# A nanobody against a RelE/StbE toxin

The starting design was a 118-residue nanobody, set against a helical face and the neighboring strand of a RelE/StbE replicon stabilization toxin from the PVC group. All structures and binding outcomes here were predicted by computer, and none was measured in an experiment.

Target sequence, possibly one domain of the protein: MIKKYNIEIKRSAEKEIKKLNKSELKRVLKKIDDLSTNPKGHDSIKLSNKNEYRVRVGKYRILYEILDQTFTIVVVKVGHRKNVYDF

Starting nanobody: QVQLQESGGGLVQAGGSLRLSCAASGYTKGIRIMGWYRQAPGKEREFVAAIFLQIYDEYADSVKGRFTISRDNAKNTVYLQMNSLKPEDTAVYYCAAFESFSGDSGYWGQGTQVTVSS

A model of the two together, with the target as the first chain:
């Protein structure tokens, strides 16, 4: 059985996701679901700070943290790559 | 596992309203999608509405503007507010929950009858 992480989405990230058009929103949510079973895949980039990671979905980037002790993915930020320079 | 219990079905005149409830119990942390499907006699089960990751609501075209899905996080309960009901909305309504966006590992309630008379 594949181990699944719990998904938490910070309120600010929820607001960012809700602004996406329907097709982009579905792709972002699908990617978040995929991260729960493969949080450190080849498309994940570990940032220089602690447990922070980034993945790309089309023109958007998802910033997330992995909390291994609680098996939890915390989605911190979702933004258009043109508007997110300080990931 | 997850158990789903529907309530709120019944008989209503065209133009009327009903509110369906679906309470989820058991291990609910793995649920990604909760929603409603319906099946009229002699027809295939069809999608009505769903909430994805507590963020995104999607509706079938036939119910957009008339039905609203919502949830109460504290009670692990989803609701379907059905307004401006039509005879063609007559069906058994099923609550469903899925542990992935692929639709695998789904849980289903027993269904609740909604009958809309002319």

Numbering is sequential along each chain, with no antibody scheme. In CDR1, binder Arg32 formed a salt bridge with target Asp33 and hydrogen bonds to Ser36 and the Tyr5 backbone. In CDR2, binder Leu53 and Ile55 covered a largely hydrophobic patch including target Ile7, Ile9, Ile17 and Leu29, while binder Tyr56 and Glu58 met the lysine-rich stretch around target Lys26. From CDR3, binder Phe101 lay against target Leu29, Lys30 and Asp33.

Each round applied mutations to the incumbent, the best nanobody so far, and was compared with it.

## The strand and the hydrophobic patch

Round 1 made Lys29Ala in CDR1, where the lysine only grazed target Asn6. With alanine in place, the target was predicted to be engaged less well, and the starting design stayed. The mutant could not be placed with confidence. So light a contact does not explain the loss, though the lysine may have supported the loop's shape.

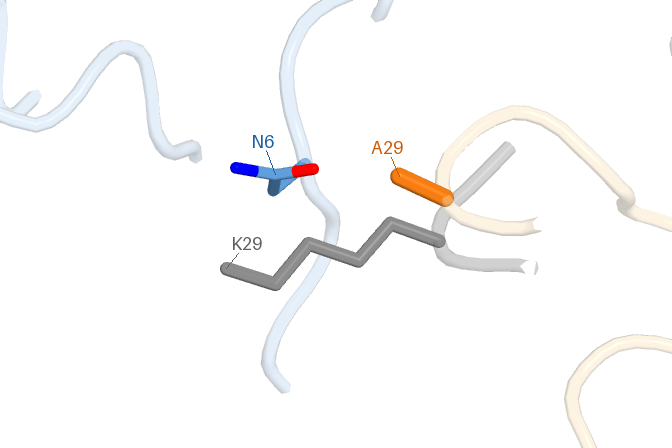
Lys29Ala beside target Asn6, with the old side chain gray, the new one orange and target residues blue. In every panel, a dashed line is a polar contact in that particular model; the text goes by what most predictions agree on, which may be fewer bonds.

Round 2 made Leu53Phe in CDR2, where the leucine rested on target Ile7 and Leu29. This boosted predicted binding, and the mutant became the incumbent. The ring kept those partners and also reached target Ile9, Ile32 and Asp33, probably filling the space between strand and helix more completely.

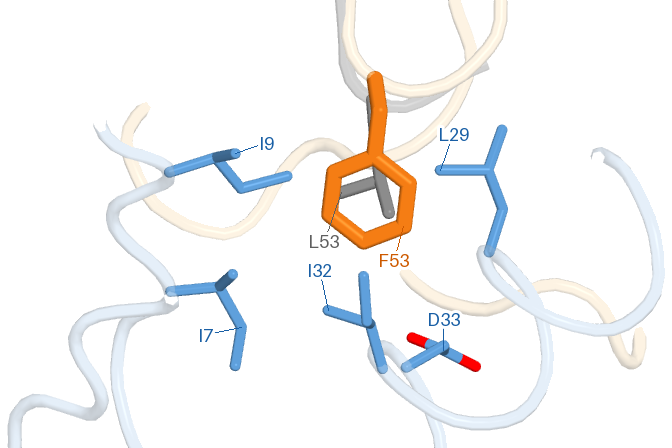
Leu53Phe with target Ile7, Ile9, Leu29, Ile32 and Asp33.

## The margins of CDR2 and CDR3

Round 3 combined Gln54Asn in CDR2 with Ser100Thr in CDR3. The glutamine had no stable partner, and the serine brushed target Lys4 and Asp33. The computed verdict was unfavorable, and the pair was dropped. Binder Asn54 gained a backbone hydrogen bond with target Lys18, while Thr100 remained peripheral. Elsewhere, binder Phe53 lost target Ile32, binder Phe101 lost target Leu29, and the salt bridge from binder Glu58 to target Lys26 broke, suggesting a shift in seating.

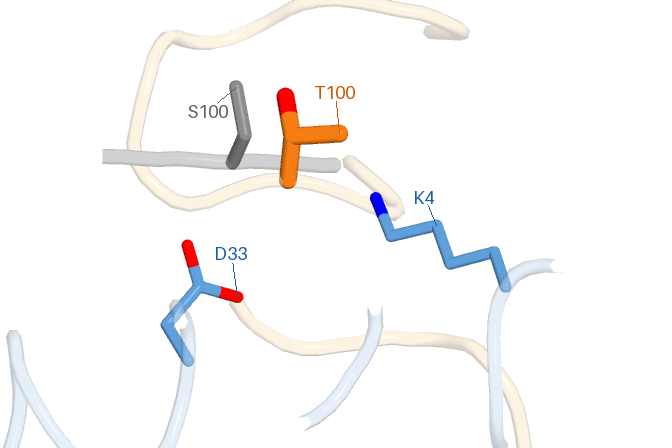
Ser100Thr near target Lys4 and Asp33.

Round 4 took Ser100Thr alone, again replacing the serine beside target Lys4 and Asp33. Predicted binding went down, so the incumbent stood. The threonine skimmed only Lys4, and binder Phe53 lost target Ile32 and Asp33. The branched side chain may have nudged CDR3 enough to disturb this packing.

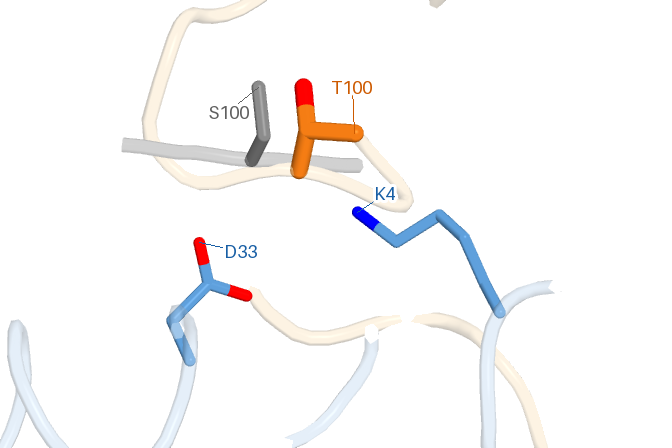
Ser100Thr with target Lys4 and Asp33.

Round 5 paired Gln54Asn, at the unengaged glutamine, with Tyr56His. The tyrosine had packed against target Lys22, Leu25 and Lys26 and hydrogen-bonded to Lys22. With both in place, the modelled nanobody engaged the target better, and both were carried forward. Binder His56 kept the packing without the hydrogen bond, and Asn54 just reached target Lys18. The contacts offer no clear reason for the gain, and neither mutation can take the credit alone.

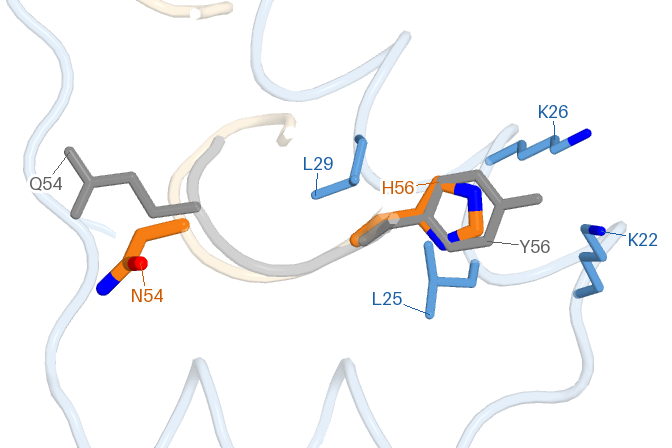
Tyr56His and Gln54Asn with target Lys22, Leu25, Lys26 and Leu29.

## The central patch and its charged flanks

Round 6 brought together Phe52Tyr, Phe53Gln and Ser105Glu. Binder Phe52 grazed target Leu29, Phe53 filled the hydrophobic patch, and Ser105 in CDR3 had no lasting contact. The trio left predicted binding about where it was and was not kept. Binder Tyr52 settled onto target Leu29, Gln53 hydrogen-bonded to the target's Ile7 backbone, and Glu105 stayed free. Binder Asn54 gained hydrogen bonds to target Glu14 and the Ile9 backbone. Meanwhile, binder Ile55 left target Lys18, and binder His56 and Glu58 left target Lys26. New polar bonds apparently offset the lost contacts.

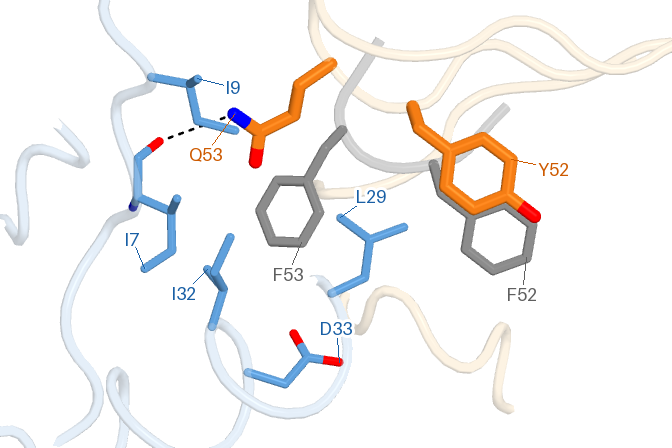
Phe53Gln and Phe52Tyr with target Ile7, Ile9, Leu29, Ile32 and Asp33.

Round 7 made Glu99Leu and Ser102Thr in CDR3. The glutamate by then only skimmed target Lys4 and Asp33, and the serine had no steady partner. The predicted verdict was neutral, leaving the incumbent unchanged. Both replacements stayed just as marginal, which probably explains the indifference, although binder Tyr27 came to rest on target Asn6.

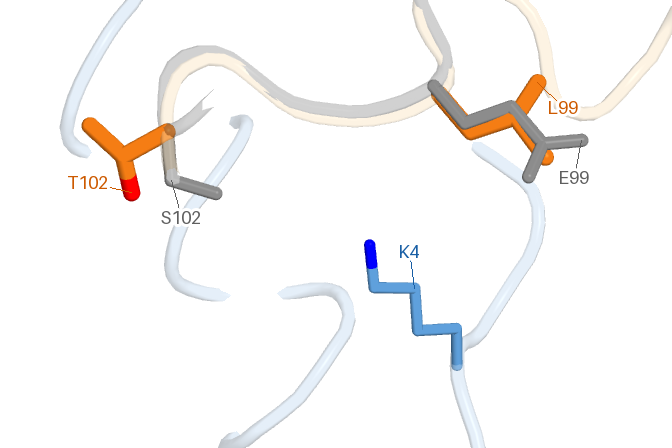
Glu99Leu and Ser102Thr near target Lys4.

Round 8 made Glu58Gln, removing the charge from the salt bridge with target Lys26 at almost constant size. Computed binding fell sharply, and the glutamate stayed. No reliable binding arrangement emerged. Since round 6 had lost the bridge without a net penalty, what mattered may have been a negative charge near the target's lysines more than one fixed pairing.

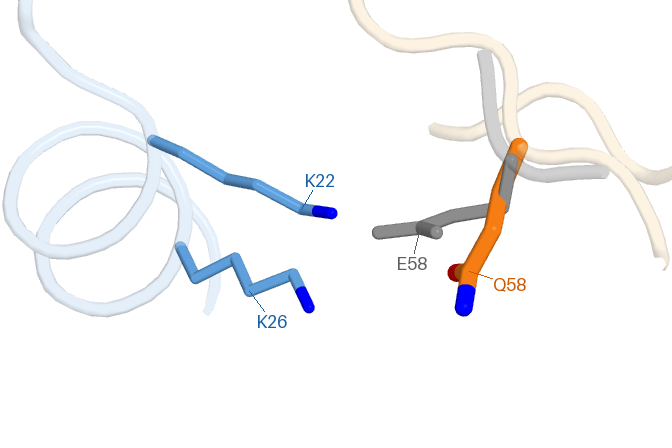
Glu58Gln near target Lys22 and Lys26.

## CDR3 beside target Lys4 and Asp33

Round 9 combined Ser100Thr and Ser102Thr, replacing one serine in light contact with target Lys4 and Asp33 and another with no regular partner. The target was predicted to be engaged far less well, and both were discarded. The complex was too uncertain to read. Branched residues on both sides of binder Phe101 may have strained its loop.

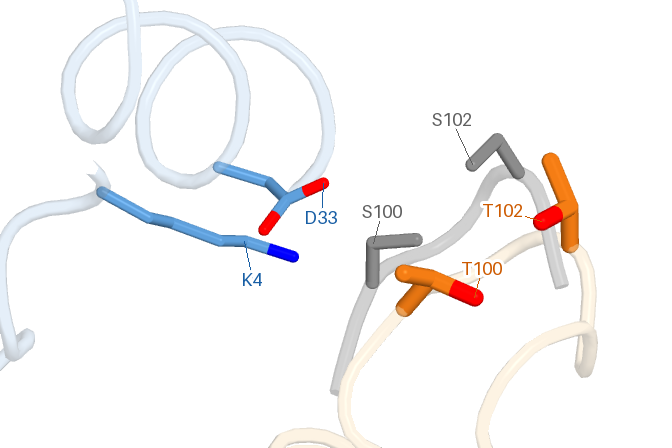
Ser100Thr and Ser102Thr near target Lys4 and Asp33.

Round 10 joined Ser100Thr, at that same lightly engaged serine, to Ser105Glu, at a serine with no steady contact. This reduced predicted binding and was set aside. Binder Glu105 and Glu99 both formed salt bridges with target Lys4, while Thr100 stayed marginal. Exposed salt bridges often yield little because water competes for the charges, and these may not have covered the threonine's cost in this setting.

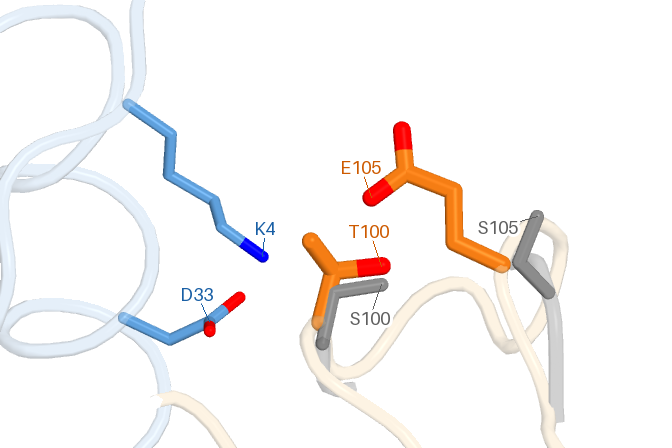
Ser100Thr and Ser105Glu with target Lys4 and Asp33.

Round 11 made Lys29Phe and Ser100His, where the old residues had brushed target Asn6, and target Lys4 and Asp33, respectively. The modelled verdict was unfavorable, and neither was kept. Binder His100 packed against and hydrogen-bonded to target Lys4, but binder Phe29 found no stable partner. Losing the lysine may have hurt, as in round 1, though the two effects cannot be separated.

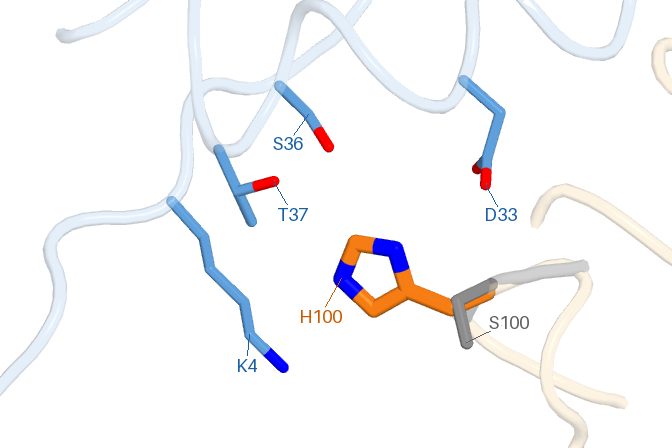
Ser100His with target Lys4, Asp33, Ser36 and Thr37.

## Side chains along the helices

Round 12 made Arg32Lys, Ile55Val and Phe101Val. The arginine bonded to target Tyr5, Asp33 and Ser36, the isoleucine lay on target Glu14, Ile17 and Lys18, and the phenylalanine covered target Leu29, Lys30 and Asp33. Predicted binding dropped steeply, and the incumbent remained. No dependable complex was obtained. Lysine lacks arginine's spread of hydrogen-bond donors and both valines offer less surface, so any of the three could have contributed.

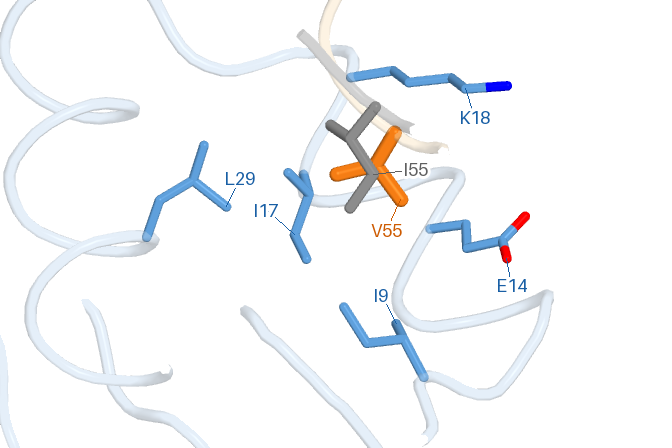
Ile55Val with target Ile9, Glu14, Ile17, Lys18 and Leu29.

Round 13 paired Glu58Tyr, at the salt bridge to target Lys26, with Phe101Leu, at the ring over target Leu29, Lys30 and Asp33. With these in place, computed engagement was much poorer, and both were rejected. The nanobody's position was again unresolved. Given round 8, the lost charge could have sufficed, so the leucine's own effect is unknown.

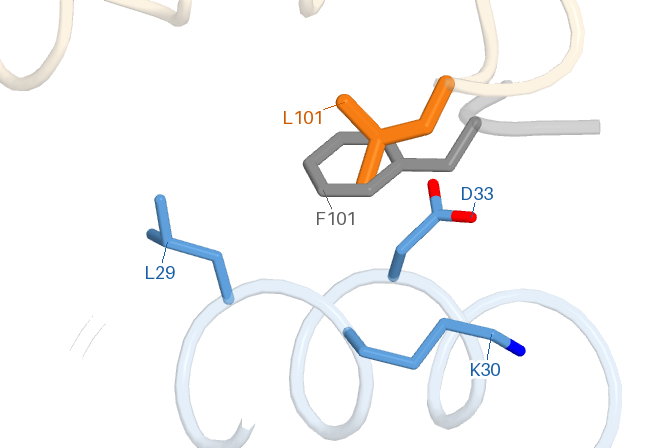
Phe101Leu with target Leu29, Lys30 and Asp33.

Round 14 made His56Phe, where the histidine lay against target Lys22, Leu25 and Lys26. This reduced predicted binding, so histidine stayed. The phenylalanine packed against the same residues, leaving the contacts uninformative. A small, polar ring may simply suit this lysine-flanked edge better.

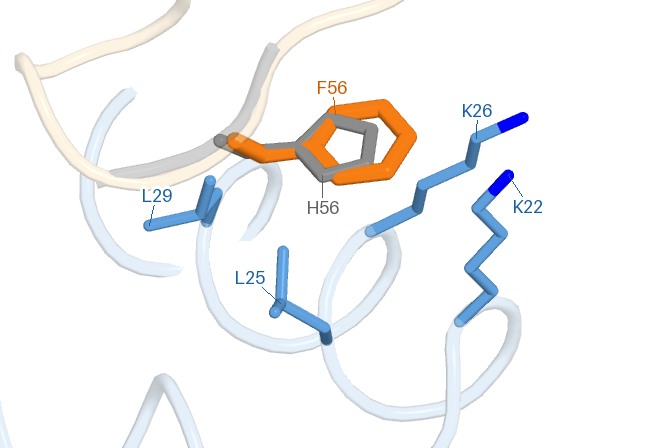
His56Phe with target Lys22, Leu25, Lys26 and Leu29.

Round 15 combined Ser100Ala, at the serine grazing target Lys4 and Asp33, with Phe101Trp, at the ring on target Leu29, Lys30 and Asp33. The predicted verdict was strongly unfavorable, and the pair was dropped. Binder Trp101 kept Leu29, Lys30 and the backbone hydrogen bond with Asp33, but no longer packed against Asp33. Binder Ala100 stayed peripheral. The bulkier ring may have fitted poorly, or the loop may have missed the serine's hydroxyl.

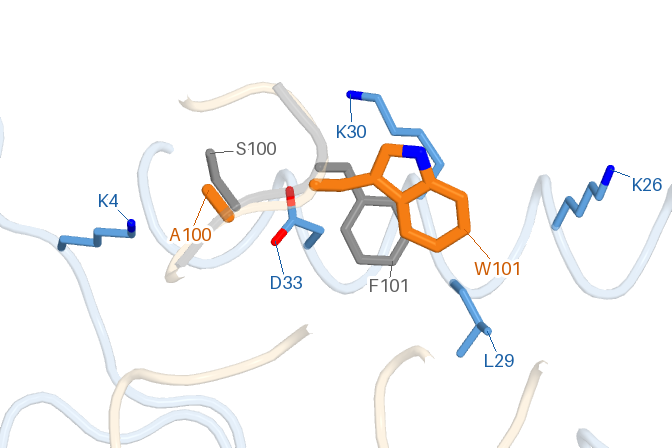
Phe101Trp and Ser100Ala with target Lys4, Lys26, Leu29, Lys30 and Asp33.

## The CDR3 rim and the CDR2 center

Round 16 made Glu99Arg, reversing a charge in glancing contact with target Lys4 and Asp33. Computed binding was essentially flat, and the incumbent was retained. The arginine touched the same residues just as lightly. As with leucine earlier, the side chain here seemed to matter little.

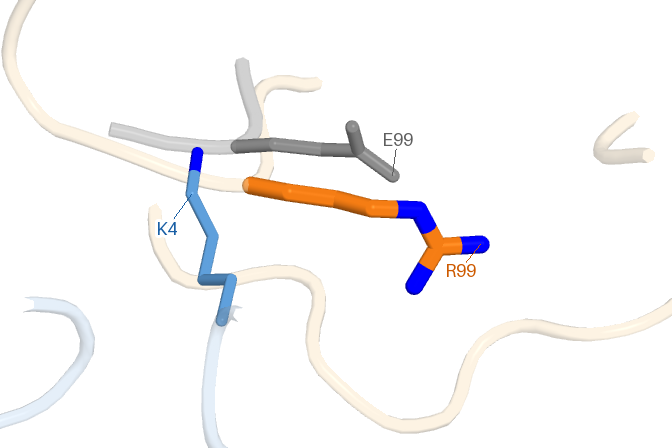
Glu99Arg near target Lys4.

Round 17 paired Phe53Tyr, in the patch formed by target Ile7, Ile9, Leu29, Ile32 and Asp33, with Glu99Leu at the rim by target Lys4 and Asp33. The target was predicted to be engaged far less well, and neither was adopted. Binder Tyr53 lost Ile32 and Asp33, while Leu99 skimmed only Lys4. Because Glu99Leu had been tolerated in round 7, tyrosine was the likelier cause. Its rigidly held hydroxyl may have lacked room or a partner where flexible glutamine could turn toward the backbone.

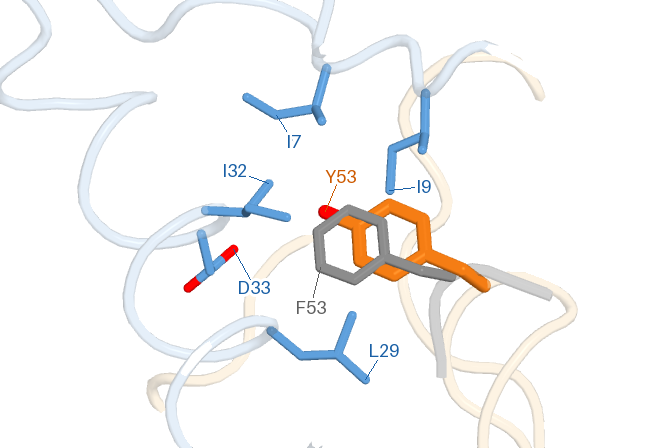
Phe53Tyr with target Ile7, Ile9, Leu29, Ile32 and Asp33.

Round 18 combined Phe52Tyr, Phe53Gln and Ser100Thr. The old residues respectively grazed target Leu29, filled the hydrophobic patch, and brushed target Lys4 and Asp33. Together the mutations boosted predicted binding, and all three were kept. As in round 6, binder Tyr52 packed on target Leu29 and Gln53 bonded to the target's Ile7 backbone, while the contacts with target Lys18 and Lys26 were lost. This time binder Ile55 gained target Ile9, binder Phe101 gained target Ile32, and binder Ser102 made a backbone hydrogen bond with target Asp33. Thr100 itself remained marginal, but may have suited this altered seating despite its cost alongside Phe53. Round 6 also carried Ser105Glu, so the threonine's share was not isolated.

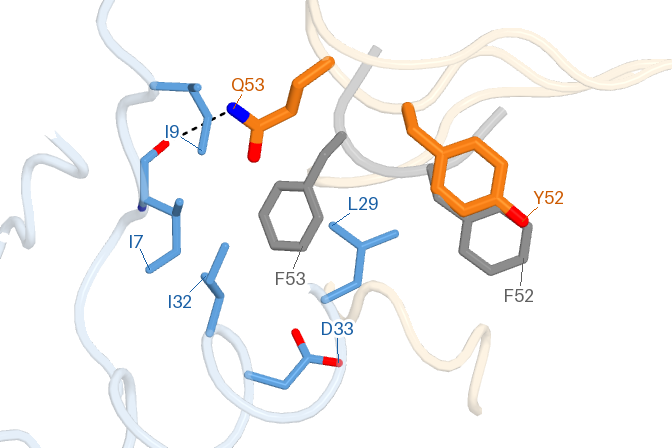
Phe53Gln and Phe52Tyr with target Ile7, Ile9, Leu29, Ile32 and Asp33.

## What the target wants from a binder

The round 18 design was the best overall, carrying Phe52Tyr, Phe53Gln, Gln54Asn, Tyr56His and Ser100Thr. Its predicted binding was far better than the starting design's, though the modelled interface was only moderately confident.

Final nanobody: QVQLQESGGGLVQAGGSLRLSCAASGYTKGIRIMGWYRQAPGKEREFVAAIYQNIHDEYADSVKGRFTISRDNAKNTVYLQMNSLKPEDTAVYYCAAFETFSGDSGYWGQGTQVTVSS

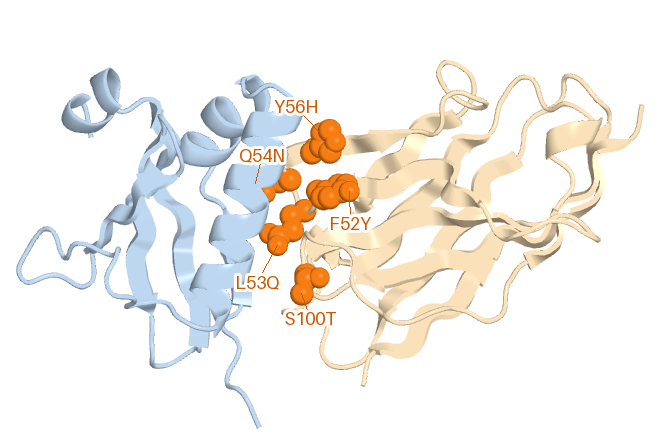
The whole final complex, with the target pale blue, the binder pale orange and side chains that differ from the start as orange spheres.

The predictions favor hydrophobic cover for target Ile9, Ile17, Leu29 and Ile32, supplied by binder Tyr52, Ile55 and Phe101. Alongside it they favor hydrogen bonds to the target strand, with binder Tyr27 meeting Asn6, Gln53 meeting the Ile7 backbone, and Asn54 meeting the Ile9 backbone and nearby Glu14. Phenylalanine offers another way to fill binder position 53. Binder Arg32 ties together target Tyr5, Asp33 and Ser36, although neither it, Ile55 nor Phe101 was mutated alone.

At the edges, the predictions favor histidine over phenylalanine at binder position 56, against target Leu25. They also favor keeping binder Lys29 and Glu58, even though neither holds a steady contact in the final model. Binder position 99 is tolerant, and extra bonds to target Lys4 brought no net predicted gain. The changes to avoid are neutralizing position 58, probably tyrosine at 53 or resizing the ring at 101, and threonine at 100 without the accompanying Tyr52 and Gln53.